Nanobody mutations against a Knr4/Smi1-like protein

The site poses a problem of mixed chemistry. It is built largely from loops, where aromatic and aliphatic side chains lie among charged groups and exposed backbone, so a binder has to cover nonpolar surface without stranding a charge. The target is a Knr4/Smi1-like domain-containing protein from the Rhizobium/Agrobacterium group, possibly a single domain of it, and the binder is a 116-residue nanobody. All structures and changes in binding described here come from computation, not experiment.

Target sequence: MALYGDLLQDARTASIMEKLTPVSAEHLAALEKQFEGIPADYVVFLQDLGAGAVGDDHYMLYGGLLTPGEIFDDTPPEFSDLLLFGDDFQGWSQAFDPASWSVVEIDSTDMSVRTIAPSFEAFIRGKVRELLQ

Starting nanobody: EVQLVESGGGQVETGGSLRLSCQASGSTSDLFELAWFRQRPGKEREFVATIVVENGKTTYGSSVKGRFTISRDNAKSTVYLQMNSLKPEDTAVYYCYAQGYSSKSWGQGTQVTVSS

The two are predicted to dock like this:
Amino acid sequence: MALYGDLLQDARTASIMEKLTPVSAEHLAALEKQFEGIPADYVVFLQDLGAGAVGDDHYMLYGGLLTPGEIFDDTPPEFSDLLLFGDDFQGWSQAFDPASWSVVEIDSTDMSVRTIAPSFEAFIRGKVRELLQ
Amino acid sequence: EVQLVESGGGQVETGGSLRLSCQASGSTSDLFELAWFRQRPGKEREFVATIVVENGKTTYGSSVKGRFTISRDNAKSTVYLQMNSLKPEDTAVYYCYAQGYSSKSWGQGTQVTVSS
Repeated sequence: MALYGDLLQDARTASIMEKLTPVSAEHLAALEKQFEGIPADYVVFLQDLGAGAVGDDHYMLYGGLLTPGEIFDDTPPEFSDLLLFGDDFQGWSQAFDPASWSVVEIDSTDMSVRTIAPSFEAFIRGKVRELLQ
Repeated sequence: EVQLVESGGGQVETGGSLRLSCQASGSTSDLFELAWFRQRPGKEREFVATIVVENGKTTYGSSVKGRFTISRDNAKSTVYLQMNSLKPEDTAVYYCYAQGYSSKSWGQGTQVTVSS
């Protein structure tokens, strides 16, 4: 009944996920308490697969949600509510917009923001498909 | 917040070894992973190695696997990078990185130069 069970069963996707470390139940409970409405597909991913590097050098999935002030020196007011969950080391960060819990991408070079996926599951499965190619 | 201070950089000949250190201070109870990254001249910052705080699991970038070793001293809140069999292409600024559950931090970097 695992949402991401297929990612663990396939040898190629399991290899992409091998650097991830499951987040403890204690930290997940704190995360859910802090961020009311946090998507279940995101929490289940952290629980069952975990946080850390996805692939070799391609993506860092955080062990929780960070605010823009924790990552950027200068945070425009229009995205101060975004909740960042990862980055690609190339100046692109991904976050939830808590108004919809859709996934947006932040370009640190010009501080632009655009919606890139309707959910965390859609985002992370897209990332996995990119890395398999 | 966690503050990170790197040390141990310097110049070394091809085939030599260096050991980098990174001292973590501040809210170190929030740490999830500690890592080393590097930025080679004209290149983007790239992942070198990571160690998970809870269980000590280590992971390495493909270009350094088998030559570099990351380790941690829990009592001193220090992470190390042992770099063996150094090559000119290892020349870079090496950055310590801390990923917390609610924060992330970078060190200021330490220069490693490998001469041919």

Residues are numbered sequentially along each chain, not by an antibody scheme. In the starting model, the binder's CDR1 and CDR2 lie against the target's Glu18 to Thr21 stretch, while CDR3 reaches target His27, Tyr62, Leu66 and Asp87 among others. Framework residues meet target Asp57, Phe89 and Gln90. This design is the current lead at the outset, and each mutation is made in the nanobody.

Variant 1. Ser102→Lys with Ser103→Asp gives a poorer predicted binder than the current lead. Both CDR3 serines sit at the edge of the interface, grazing target Leu66, and Ser102 also brushes target Glu70. The pair replaces small neutral groups with opposite charges, and the variant cannot be placed on the target reliably. This result does not separate the effects of the two mutations.

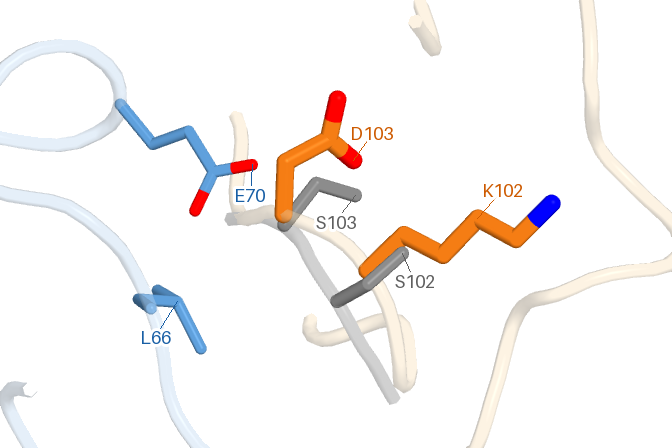
Ser102→Lys and Ser103→Asp laid onto the earlier design's pose near target Leu66 and Glu70, with old side chains in gray, new ones in orange and target residues in blue. Only one of the repeated predictions is pictured each time, with dashes for its possible hydrogen bonds; some don't hold up in repeat predictions, and the text doesn't count them.

Variant 2. Ser103→Glu with Lys104→Arg is predicted to impair binding. In the current lead, CDR3 Lys104 hydrogen-bonds to target Tyr62, lies against Tyr62, Leu66 and Ile71, and forms a salt bridge with Asp87. Arginine retains the positive charge, while glutamate adds a negative one next door. The variant has no dependable pose, so what either residue does is unknown.

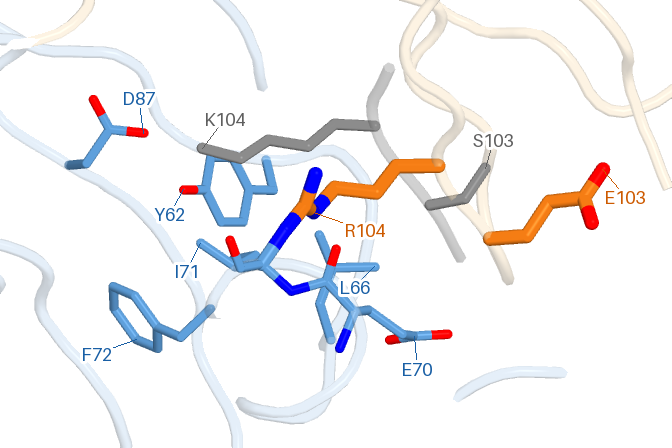
Lys104→Arg and Ser103→Glu, with target Tyr62, Leu66, Glu70, Ile71, Phe72 and Asp87.

Variant 3. With Ser102→Lys alone, predicted binding is reduced. A lysine might be expected to suit a position near target Glu70, but the serine's light contacts give way to an uncertain placement of the whole binder. The contacts offer no explanation for the loss in this background.

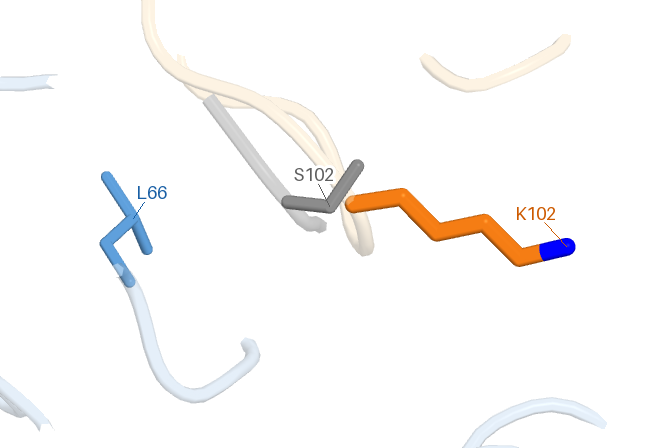
Ser102→Lys beside target Leu66.

Variant 4. Ser103→Asp alone is expected to make a weaker binder. The serine only skims target Leu66, and the aspartate variant again lacks a reliable pose. A carboxylate may be poorly suited beside a leucine and in the neighborhood of target Glu70, which would also fit variants 1 and 2. The starting design remains the current lead.

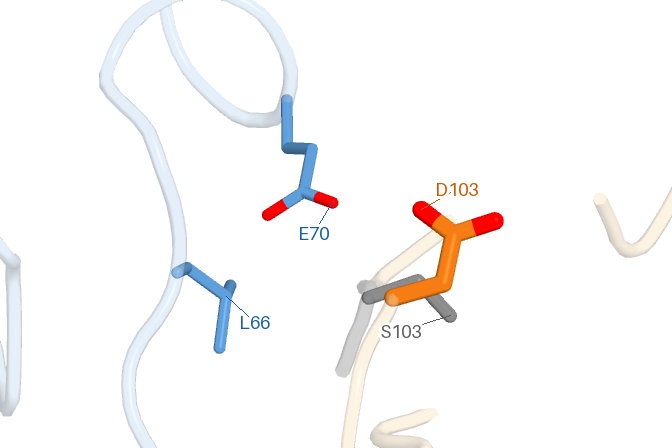
Ser103→Asp laid onto the earlier design's pose, with target Leu66 and Glu70.

Variant 5. Glu33→Met is predicted to improve binding. The CDR1 glutamate makes only glancing contact with target Gly52 and Met60, whereas methionine settles against Met60. In the framework, binder Phe37 also gains contact with Met60, and Phe47 with target Lys19. The likely reason is that a flexible nonpolar chain can fit against this patch without the cost of stripping water from a carboxylate. Met33 is carried forward in the new current lead.

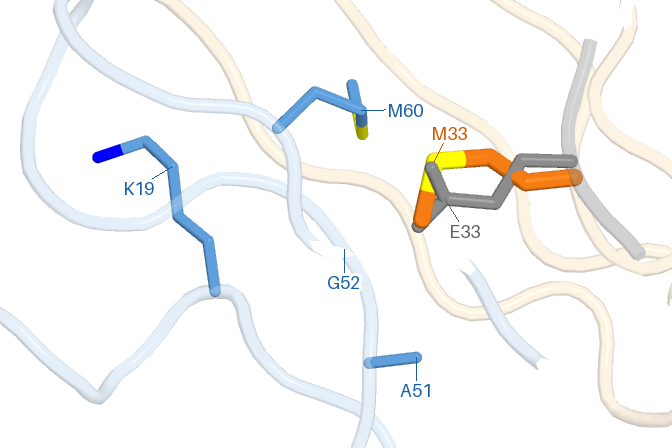
Glu33→Met, with target Lys19, Ala51, Gly52 and Met60.

Variant 6. Thr59→Ser yields a poorer predicted binder. This CDR2 position rests against target Lys19 with either side chain, but the binder shifts and loses the newly gained contacts of Phe37 with target Met60 and Phe47 with Lys19. Serine lacks only threonine's methyl group, and the loss seems to follow the change in pose more than any missing contact at position 59.

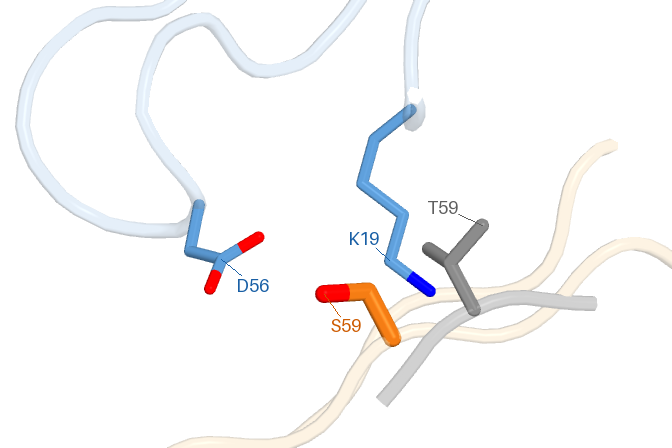
Thr59→Ser, with target Lys19 and Asp56.

Variant 7. Predicted binding is reduced by Thr59→Pro. Proline still touches target Lys19, and binder Phe47 even picks up target Ala53, so the contacts do not account for the outcome. Proline removes a hydroxyl and a backbone NH and restricts the chain, any of which could be unfavorable in this part of CDR2.

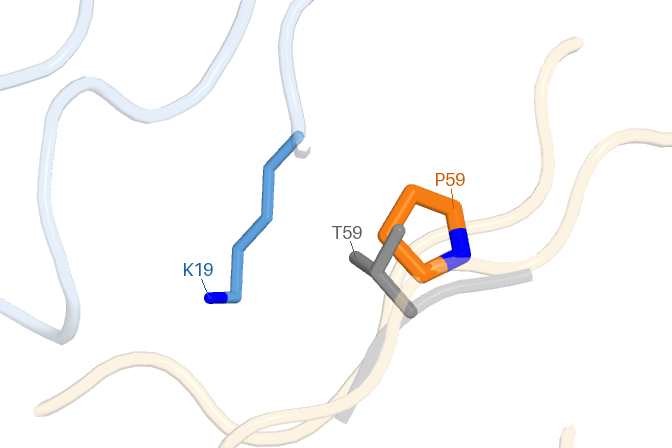
Thr59→Pro beside target Lys19.

Variant 8. Lys57→His with Ser103→Gly is expected to give a much weaker binder. In the current lead, CDR2 Lys57 hydrogen-bonds to the backbone of target Glu18 and Leu20, while Ser103 makes marginal contact with Leu66. The variant has no trustworthy pose. Histidine is shorter and usually uncharged, so it may fail to reach those carbonyls, but glycine could also loosen CDR3, and neither mutation can be singled out.

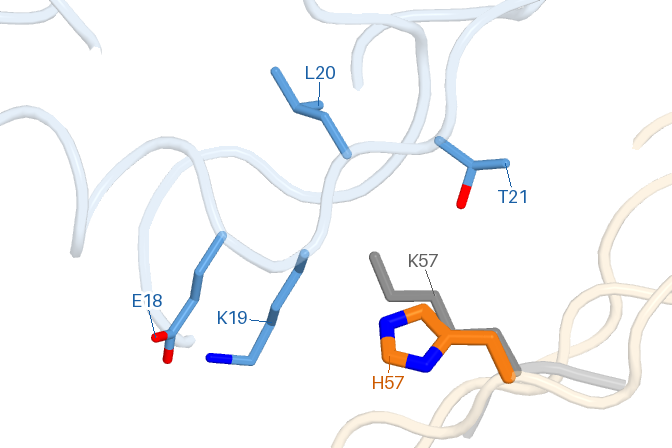
Lys57→His laid onto the earlier design's pose, with target Glu18, Lys19, Leu20 and Thr21.

Variant 9. Met33→Trp with Thr59→Gly is predicted to impair binding. Where Met33 meets target Met60 and Thr59 meets target Lys19, neither replacement holds a steady contact. The binder moves, separating Phe32 from target Thr21, Phe37 from Met60 and Phe47 from Lys19. Phe47 now reaches Met60, and binder Lys65 forms a salt bridge with target Asp56 but also approaches the like-charged Lys19. The rigid indole may be too bulky, the glycine may give too little support, or both.

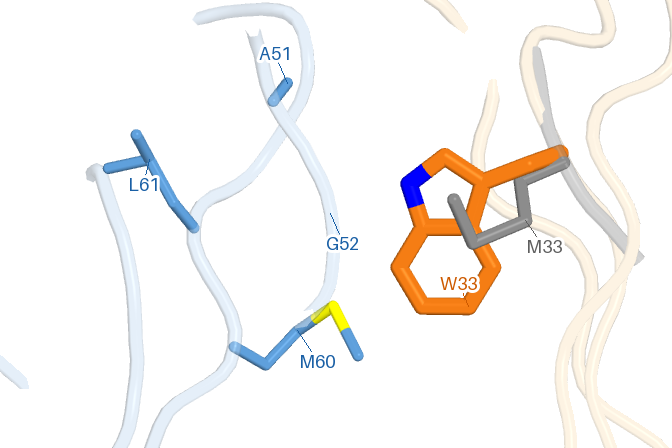
Met33→Trp, with target Ala51, Gly52, Met60 and Leu61.

Variant 10. Tyr101→Ile makes a far poorer predicted binder. The CDR3 tyrosine lies against target Val23, His27 and Gly63, and with isoleucine the binder can no longer be positioned with confidence. A flat ring probably suits a surface formed by a histidine and exposed glycine backbone better than a shorter, branched chain does. Nonpolar character alone appears insufficient here.

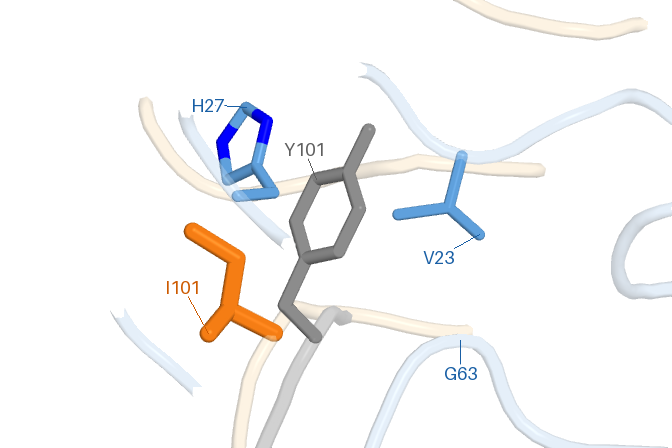
Tyr101→Ile laid onto the earlier design's pose, with target Val23, His27 and Gly63.

Variant 11. Ser102→Lys, now made alongside Met33, is predicted to improve binding. Serine grazes target Leu65, Leu66 and Glu70, and lysine does the same while also brushing Gln34. No salt bridge appears, so these light contacts explain little, although a diffuse attraction to Glu70 is possible. The same mutation reduces predicted binding in variant 3, where position 33 is glutamate. Perhaps it helps only once the rest of the interface is better seated. Lys102 joins Met33 in the current lead.

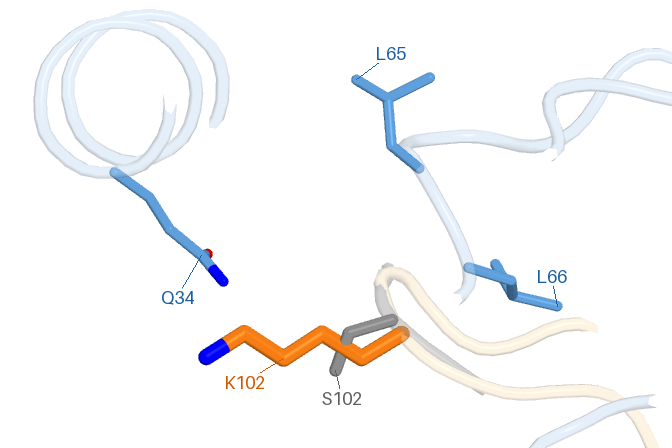
Ser102→Lys, with target Gln34, Leu65 and Leu66.

Variant 12. With Thr59→Ser in this new background, predicted binding is essentially unchanged. Serine keeps the contact with target Lys19, and the shift seen in variant 6 does not recur. The threonine methyl therefore seems dispensable when Lys102 is present, though the contacts do not show why. The current lead keeps Thr59.

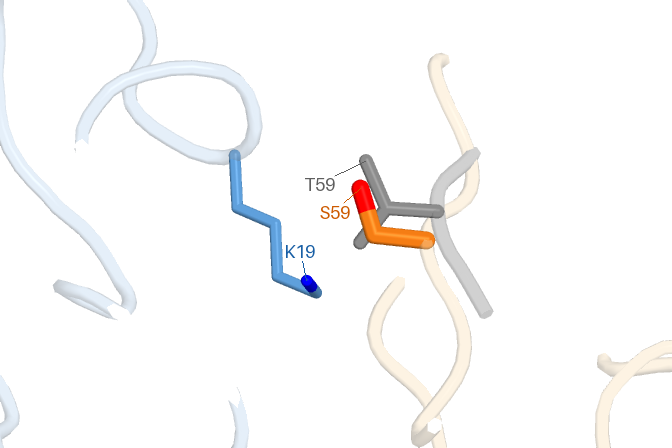
Thr59→Ser beside target Lys19.

Variant 13. Lys57→Arg together with the reversion Lys102→Ser is expected to give a much weaker binder. Arginine preserves the hydrogen bonds to the backbone of target Glu18 and Leu20. Serine gives up the faint contact with target Gln34, and framework Trp106 loses contact with target Phe89. These modest changes do not explain so large a drop. The reversion undoes a favorable mutation, but the share due to Arg57 is not isolated.

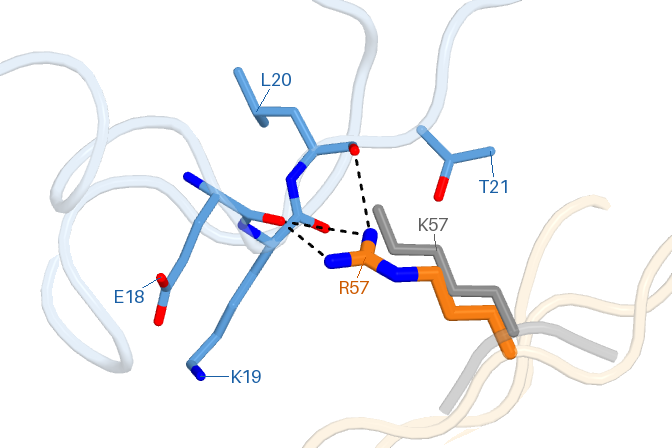
Lys57→Arg, with target Glu18, Lys19, Leu20 and Thr21.

Variant 14. Thr59→Glu with Lys104→Arg gives a better predicted binder. Glu59 stays against target Lys19 and brings a complementary charge, although no salt bridge is modelled. Arg104 keeps the hydrogen bond to target Tyr62, the salt bridge with Asp87 and the contacts with Leu66 and Ile71, but no longer lies against Tyr62. Binder Met33 loses a contact with target Gly52, and binder Tyr97 one with Met60. The gain may be electrostatic, but it belongs to the pair. Arginine is evidently compatible with this background, which casts suspicion on Glu103 in variant 2. Both mutations enter the current lead.

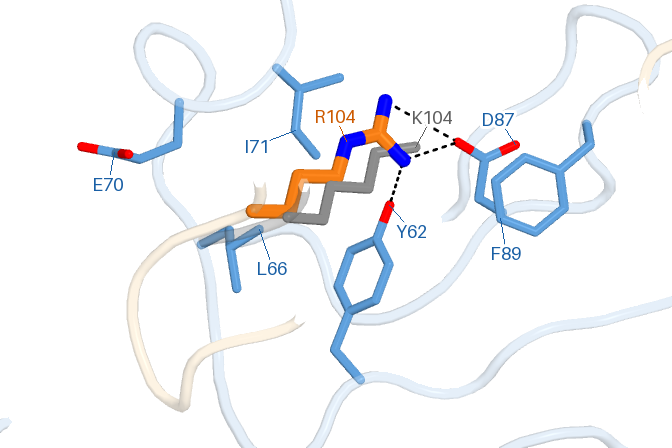
Lys104→Arg, with target Tyr62, Leu66, Glu70, Ile71, Asp87 and Phe89.

Variant 15. Predicted binding is reduced by Glu59→Gln. Glutamine is similar in size and still touches target Lys19, but carries no charge. Binder Arg104 regains its close contact with target Tyr62, while Lys57 loses its hydrogen bond to the Leu20 backbone, and framework Ser62 loses its side-chain and backbone hydrogen bonds to target Asp56. The comparison suggests that the negative charge near Lys19 helps hold this side of the interface in place. Glu59 is retained.

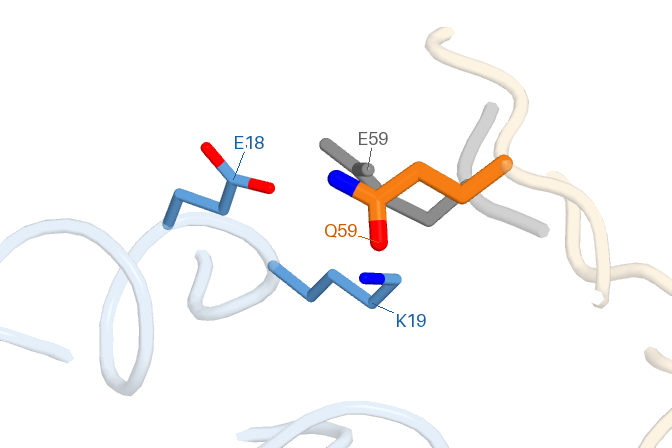
Glu59→Gln, with target Glu18 and Lys19.

The best design overall is variant 14, which carries Glu33→Met, Thr59→Glu, Ser102→Lys and Lys104→Arg. It is a far better predicted binder than the starting nanobody, and its modelled interface is moderately confident.

Final nanobody: EVQLVESGGGQVETGGSLRLSCQASGSTSDLFMLAWFRQRPGKEREFVATIVVENGKTEYGSSVKGRFTISRDNAKSTVYLQMNSLKPEDTAVYYCYAQGYKSRSWGQGTQVTVSS

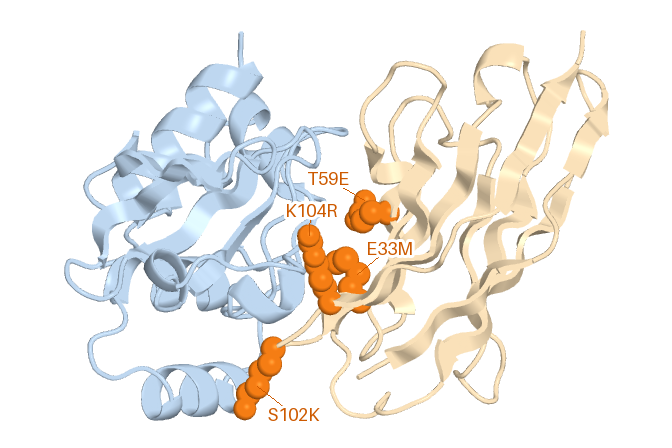
The whole final complex, with the target in pale blue, the binder in pale orange and the side chains that differ from the start as orange spheres.

For this target, the predictions favor a flexible nonpolar side chain at binder position 33 against target Met60, and an aromatic ring at 101 against target His27 and Gly63. At 104 they favor a long cation that lies along target Leu66 and Ile71 and reaches Tyr62 and Asp87, with arginine in the best design. Near target Glu18 to Leu20, they favor keeping Lys57 as a donor to the backbone and placing glutamate at 59 beside Lys19. Lysine at 102 is favored alongside Met33 but not alongside Glu33. Binder Phe32, Phe37, Phe47, Val52, Gln99 and Trp106 supply further packing, and Ser62 hydrogen-bonds to target Asp56, though none of these is tested by mutation.

The predictions disfavor glutamate at 33, isoleucine at 101, aspartate at 103, and proline or glutamine at 59, where serine is neutral at best. Trp33, Gly59, His57, Arg57, Glu103 and Gly103 appear only in unfavorable pairs, so the case against each is less certain.